# Designing a minibinder for DNA polymerase III subunit chi

The target is DNA polymerase III subunit chi from unclassified Chlamydiota.

Target sequence: MDRFATTQSQGFGIEQRSICGNTRVLFFQVSDNPSKLKKIVETASKHFEKKEPFLILVEDDRALHFVDELLWRLPATSFLPHQRSDQECEALIVITKERKNLNRAKAAFNLSSTSLLLDPPLKIVYEFEDLSSAIKKNLSSSRFDTYKQYGFLIEAQ

Starting binder sequence: SRERAYYLATLRGMEFMIRLLRSYGLEEDAKELARLLAKAKKAGSVSAAIMKRLKALRVRHDERQ

The two are predicted to dock like this:
């Protein structure tokens, strides 16, 4: 009989779940705020046009309010109905501080400082490699390392 | 349902846009959008015509020189 230690939880390093085996993480390199905002709007618009649920994870209320207003103003040639929420909802675009998949999205934009690891796993996670400061660059690197450790399929954009 | 969520989100966006137009001093545009919002609420839906007009109001303001 094979002795696989999946039920022996010493050190956590022995847990062998395929938590995000197919998840793609797309890192967009940005050096300034206008480029970040443009990418957020473009990405949300892309999923909205395909009628695909989309999740935007933010760090705090300040970011929540900012992204909410951003998506009402832009894109200039379209309109993106969306909802801020801390509970499950049916909106195609949800902005939340809660690290939960509130609208059954397959794709999410992570605008928070920590890596986005949801259950069940997403198909796509959008990330910024933010070069605008050393602190943001280091936080971006930390998120990259976490995704790599969990076996996500990381792509530079 | 997704349709109801879309409807409610669109109403919130129209309300935001009305406030934004007023903040720029664009009262006639804000009044037009307020009338469209009232029509959408009465109908329980946002028609394609209303959506087209909402988008046109946003584009017009983005084209300032």
């Amino acid at each position: 009989m094979d002795r696989f230690a999946t039920t022996q939880s010493q050190g956590f390093g022995i847990e062998q779940r395929s938590i995000c085996g197919n998840t793609r993480v797309l890192f967009f390199q940005v050096s300034d705020n206008p480029s970040k905002l443009k990418k957020i709007v473009e990405t949300a618009s892309k999923h909205f046009e395909k009628k695909e649920p989309f999740l935007i994870l933010v760090e705090d209320d300040r970011a929540l309010h900012f992204v909410d207003e951003l998506l009402w103003r832009l894109p200039a040639t379209s309109f993106l109905p969306h909802q801020r929420s801390d509970q499950e909802c049916e909106a195609l675009i949800v902005i939340t501080k809660e690290r939960k998949n509130l609208n059954r999205a397959k794709a999410a934009f992570n605008l928070s400082s920590t890596s986005l690891l949801l259950d069940p796993p997403l198909k796509i996670v959008y990330e910024f490699e933010d070069l605008s400061s050393a602190i943001k660059k280091n936080l971006s690197s930390s998120r990259f390392d976490t995704y790599k450790q969990y076996g996500f399929l990381i792509e530079a954009q | 349902s997704r349709e109801r969520a879309y409807y409610l989100a669109t109403l919130r966006g129209m309300e935001f846009m009305i406030r934004l137009l007023r903040s720029y001093g664009l009262e006639e545009d804000a009044k037009e959008l307020a009338r469209l919002l009232a029509k959408a609420k009465k109908a329980g839906s946002v028609s394609a015509a209303i959506m087209k007009r909402l988008k046109a109001l946003r584009v017009r303001h983005d084209e300032r020189q």

All structures and binding outcomes here are computed predictions, not measurements.

## Design 1: Arg12 to Lys and Arg58 to Gln

What is the expected effect of changing the binder's Arg12 to Lys and Arg58 to Gln?

Result: Binding is expected to diminish greatly. In the parent sequence, Arg12 on helix 1 hydrogen-bonds to target Gln83. Arg58 on helix 3 hydrogen-bonds to the backbone of target Arg73, Pro75 and Ser78 and rests against Phe79. The altered binder cannot be placed reliably, and neither change can be blamed alone. Both are dropped.

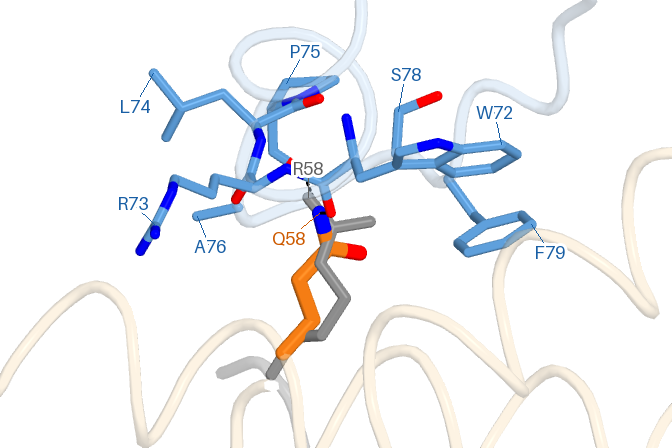
Binder Arg58 to Gln, with the old side chain gray, the new one orange, and target residues including Arg73, Pro75, Ser78 and Phe79 blue. Dashes in these pictures mark polar contacts in a single prediction; the description keeps to bonds found in a majority of the models.

## Design 2: Arg2 to Thr and Phe16 to Leu

What's the binding outcome of Arg2 to Thr with Phe16 to Leu, both on binder helix 1?

Result: A large predicted reduction. Arg2 originally lies against target Pro53 and Leu92 and hydrogen-bonds to the Glu90 backbone, while Phe16 contacts target Glu69, Trp72 and Arg73. Smaller side chains may fill these sites poorly, but no dependable structure emerges to show which matters. The parent sequence stays.

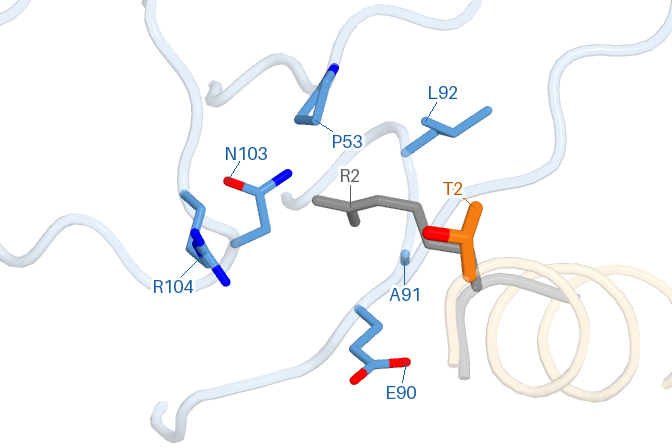
Binder Arg2 to Thr, shown with target Pro53, Glu90 and Leu92.

## Design 3: Met17 to Trp and Leu20 to Arg

Do Met17 to Trp and Leu20 to Arg, on helix 1, make this a weaker binder?

Result: Not weaker; predicted to be much stronger, in fact. Met17 only grazes target Trp72, whereas Trp17 lies against Trp72 and Arg73 and hydrogen-bonds to the Trp72 backbone. Arg20 keeps leucine's contact with target Arg73, although it brings like charges together. Tryptophan's broad ring and NH donor plausibly explain the gain, but that change is not tested alone. Both enter the parent sequence.

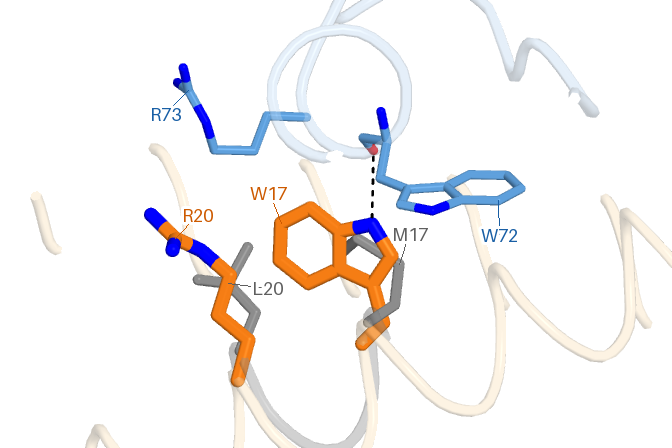
Binder Met17 to Trp and Leu20 to Arg, beside target Trp72 and Arg73.

## Design 4: Arg58 to Asn

What does changing the binder's Arg58 to Asn do to affinity for the target?

Result: It lowers predicted affinity sharply. Arg58 donates hydrogen bonds to the backbone of target Arg73, Pro75 and Ser78. With Asn there, no reliable bound arrangement is found. A short, neutral amide probably cannot reach and satisfy those carbonyls. The change is discarded.

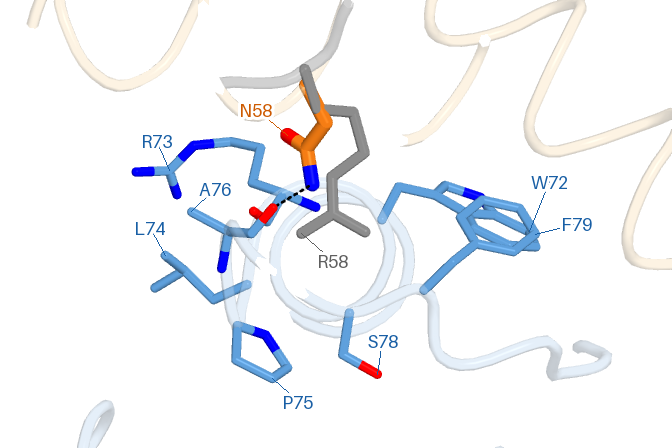
Binder Arg58 to Asn, shown with target Arg73, Pro75 and Ser78.

## Design 5: Arg20 to Tyr and Met51 to Val

Does changing the binder's Arg20 to Tyr and Met51 to Val compromise binding?

Result: Yes, predicted binding is compromised. Tyr20 still touches target Arg73 and removes the like-charge pairing, but Val51 on helix 3 loses methionine's contact with target Phe79. Elsewhere, binder Tyr6 leaves target Phe48, while binder Arg12 gains a salt bridge to target Asp68, touches Trp72 and nears the positive Arg84. Valine may be too short, though the two changes are not separated. Neither is kept.

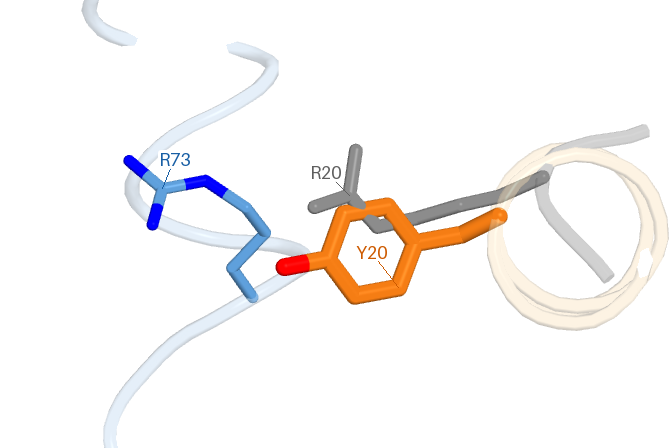
Binder Arg20 to Tyr, beside target Arg73.

## Design 6: Leu26 to Glu

How is Leu26 to Glu, in a binder loop, expected to affect binding?

Result: It is expected to enhance binding. Neither side chain makes lasting contact with the target. Binder Arg12 gains contact with target Trp72, and binder Arg58 loses its hydrogen bond to the backbone of target Pro75. These shifts do not clearly explain the gain. Glu26 joins the parent sequence.

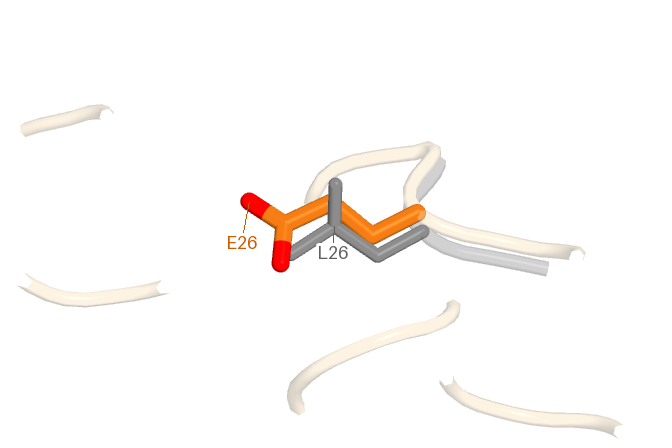
Binder Leu26 to Glu, with no target residue near enough to draw.

## Design 7: Arg2 to Glu

What's the binding outcome of changing the binder's Arg2 to Glu?

Result: A steep reduction in modelled binding. Arg2 lies along target Pro53, Glu90 and Leu92 and hydrogen-bonds to the backbone of Glu90, Ala91 and Asn103. Glu2 merely brushes target Glu90. Its carboxylate cannot donate hydrogen bonds to carbonyls and may be repelled by that acidic neighbour. Arg2 stays.

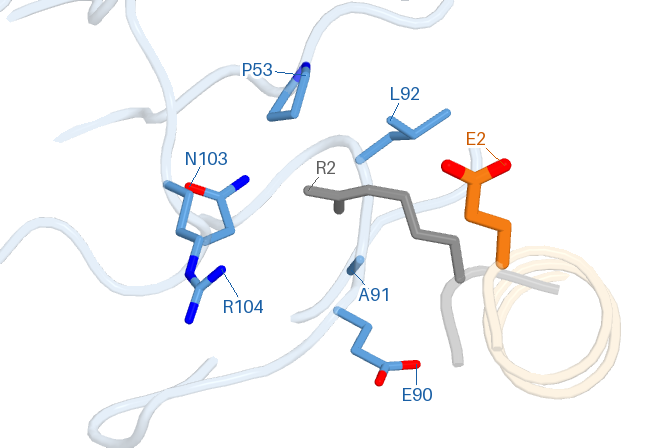
Binder Arg2 to Glu, shown with target Pro53, Glu90, Ala91, Leu92 and Asn103.

## Design 8: Arg58 to Lys

Does Arg58 to Lys make this a weaker binder of the target?

Result: No, it is predicted to be stronger. Arg58 hydrogen-bonds to the backbone of target Arg73 and Ser78 and touches Thr77 and Ser78. Lys58 bonds to the backbone of target Trp72, Pro75 and Ser78, suggesting that a compact positive tip on a long chain suits this cluster of carbonyls.

Binder Trp17 and Lys55 also regain contact with target Trp72 and Phe79, respectively, while binder Arg2 lets go of target Pro53 and Ala91, and binder Tyr6 leaves target Phe48. Lys58 is carried forward.

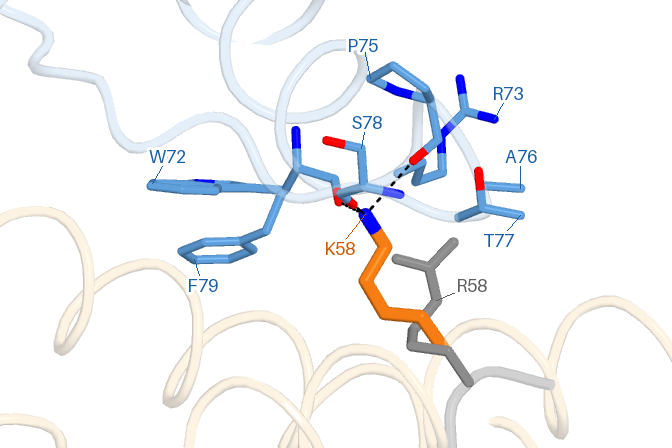
Binder Arg58 to Lys, among target Trp72, Arg73, Pro75 and Ser78.

## Design 9: Lys55 to Asn

What does Lys55 to Asn, on binder helix 3, do to affinity?

Result: It lowers computed affinity. Lys55 rests on target Phe79, whereas Asn55 touches target Thr77 and Ser78 and hydrogen-bonds to the Thr77 backbone. Binder Tyr6 and Arg12 gain contacts, but binder Thr10, Arg20 and Lys58 lose theirs with target Phe79, Arg73 and Trp72, respectively. The new interactions apparently do not repay these losses, including the reduced cover of Phe79. Lys55 is retained.

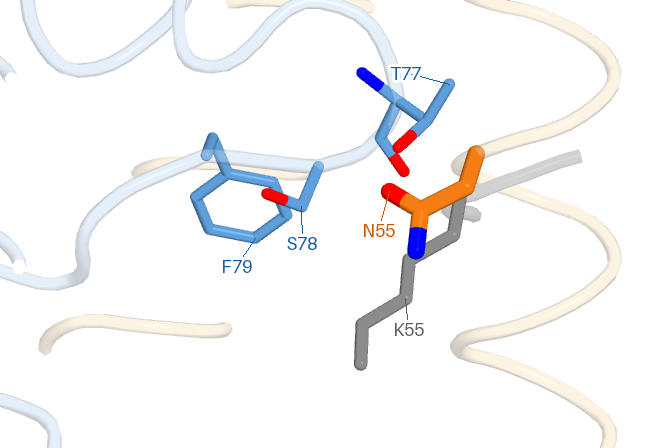
Binder Lys55 to Asn, beside target Thr77, Ser78 and Phe79.

## Design 10: Thr10 to Phe

Does Thr10 to Phe, on binder helix 1, compromise binding?

Result: Yes, severely, according to the prediction. Phe10 keeps threonine's contact with target Phe79 and adds Pro81, but binder Trp17 no longer sits against target Trp72. The bulky ring may crowd the interface and disturb the fit farther along the helix. The parent sequence keeps Thr10.

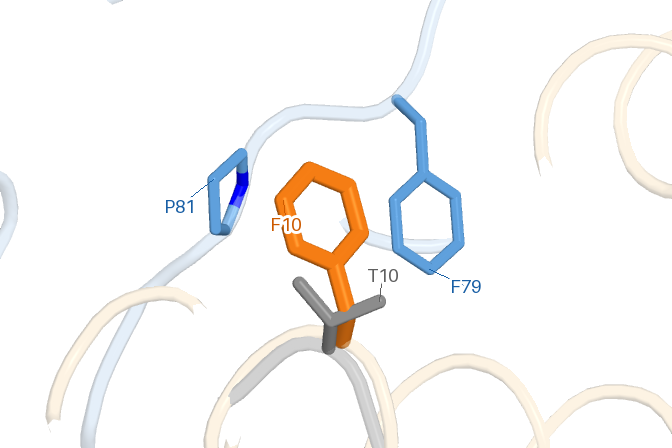
Binder Thr10 to Phe, beside target Phe79 and Pro81.

## Design 11: Arg2 to Lys

What is the expected effect of changing the binder's Arg2 to Lys?

Result: Essentially no effect on binding is expected. Arg2 touches target Glu90 and Leu92 and hydrogen-bonds to the Glu90 backbone. Lys2 loses Leu92 but stays against Glu90, bonding to it through its own backbone. Either long, positive side chain seems acceptable beside this acidic residue. Arg2 remains.

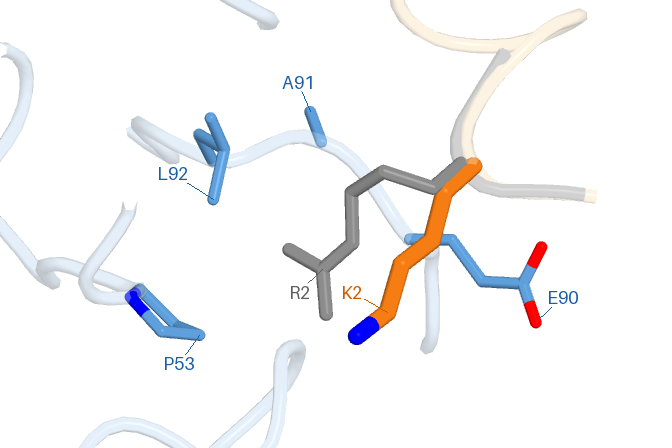
Binder Arg2 to Lys, shown with target Glu90 and Leu92.

## Design 12: Phe16 to Met

Does Phe16 to Met make this a weaker binder?

Result: Yes, it is predicted to be much weaker. Phe16 spans target Glu69, Trp72 and Arg73, while Met16 reaches only Trp72. A flexible chain probably cannot replace the flat ring against this helix, even though binder Arg20 gains a salt bridge to target Glu69. The change is dropped.

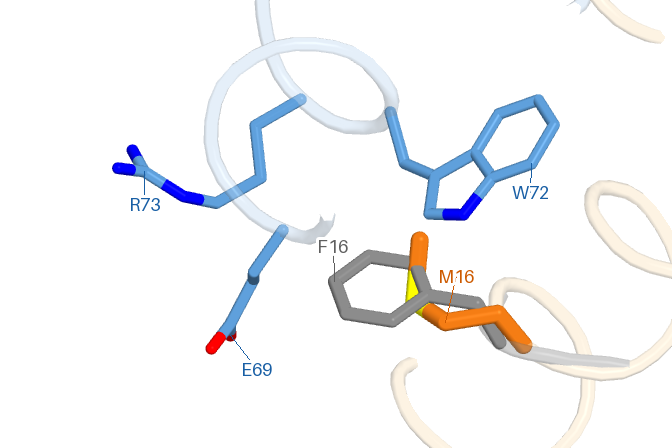
Binder Phe16 to Met, beside target Glu69, Trp72 and Arg73.

## Design 13: Lys55 to Arg

What does changing the binder's Lys55 to Arg do to affinity?

Result: It lowers predicted affinity. Arg55 settles against target Ser78 instead of Phe79. The charge is preserved, yet both Arg and Asn leave Phe79 and fare worse, suggesting that lysine's value lies in laying its hydrocarbon chain on that ring. Lys55 stays.

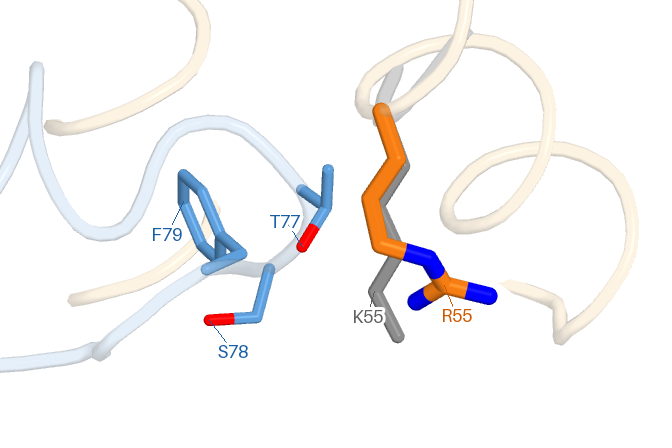
Binder Lys55 to Arg, beside target Thr77, Ser78 and Phe79.

## Design 14: Arg2 to Trp

Does changing the binder's Arg2 to Trp compromise binding?

Result: Yes, modelled binding is heavily compromised. Trp2 keeps contact with target Leu92 but loses both the packing and the hydrogen bond at Glu90. Since Lys keeps Glu90, loses Leu92 and is tolerated, Glu90 looks like the more important partner. The parent sequence is unchanged.

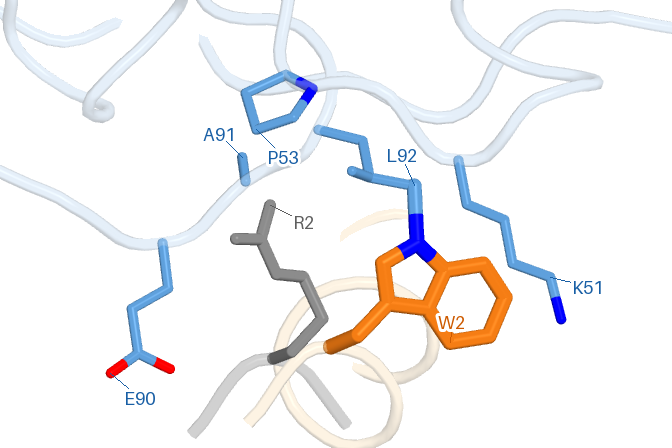
Binder Arg2 to Trp, shown with target Pro53, Glu90 and Leu92.

## Design 15: Ala5 to Tyr and Phe16 to Met

What effect is expected from Ala5 to Tyr with Phe16 to Met, on binder helix 1?

Result: Binding is expected to fall sharply. Ala5 sits against target Glu90 and Ala91, and Phe16 against target Glu69, Trp72 and Arg73. The new design yields no trustworthy complex. Tyrosine may be too large, but Phe16 to Met is already very costly alone, so the effect of Tyr5 is unknown. Neither change is kept.

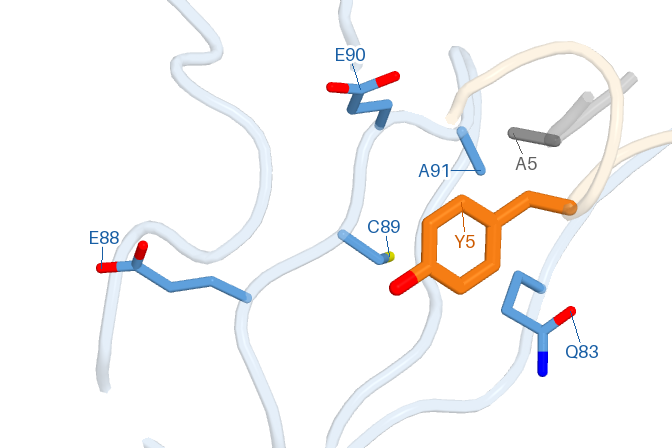
Binder Ala5 to Tyr, shown with target Gln83, Glu90 and Ala91.

## Design 16: Phe16 to Arg

What's the binding outcome of changing the binder's Phe16 to Arg?

Result: A large predicted reduction. Arg16 still touches target Trp72 but leaves Glu69 and Arg73. It forms a salt bridge with target Asp68 and a hydrogen bond to the His82 backbone, close to the positive Arg84. Binder Tyr6 and Arg20 gain contacts, while binder Arg2 loses its hydrogen bond to target Glu90 and binder Ala9 leaves target His82. New polar contacts seem a poor substitute for the ring's fit. Phe16 stays.

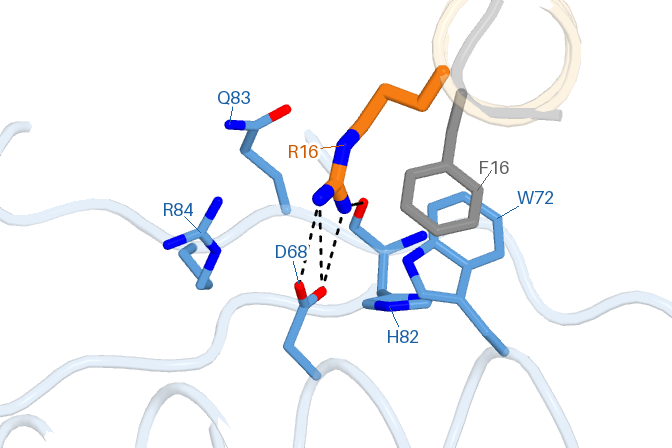
Binder Phe16 to Arg, with the old binder overlaid on the new pose, near target Asp68, Trp72, His82 and Arg84.

## What does this target want from a binder?

The best design overall carries Met17 to Trp, Leu20 to Arg, Leu26 to Glu and Arg58 to Lys, and is predicted to bind far better than the starting sequence.

Final binder sequence: SRERAYYLATLRGMEFWIRRLRSYGEEEDAKELARLLAKAKKAGSVSAAIMKRLKALKVRHDERQ

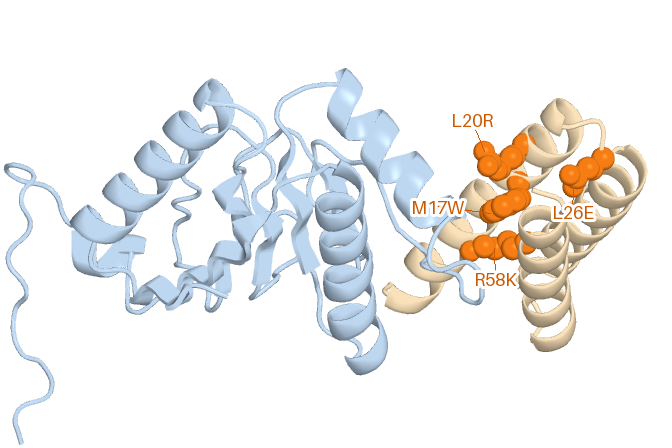
The whole final complex, with the target pale blue, the binder pale orange and side chains that differ from the start as orange spheres.

The predictions favor aromatic side chains against the target helix bearing Glu69, Trp72 and Arg73. Binder Phe16 has the clearest support, while Trp17 shows its benefit only as tested, together with Arg20. They also favor long, positive side chains at two binder positions: Arg or Lys at 2, beside target Glu90, and Lys ahead of Arg at 58, facing the backbone carbonyls of target Trp72, Pro75 and Ser78.

Target Phe79 appears best kept covered by binder Thr10, Met51, Leu54 and Lys55. The small binder residues Ala5 and Ala9 sit against target loops, though neither is changed alone. Away from the interface, Glu is favored over Leu at binder position 26, for unclear reasons.

In the binder, the predictions argue against Glu or Trp at position 2, Phe at 10, Met or Arg at 16, Asn or Arg at 55, and a short, neutral side chain at 58. They favor preserving the packing around target Trp72 and Phe79 over trading it for new salt bridges or hydrogen bonds.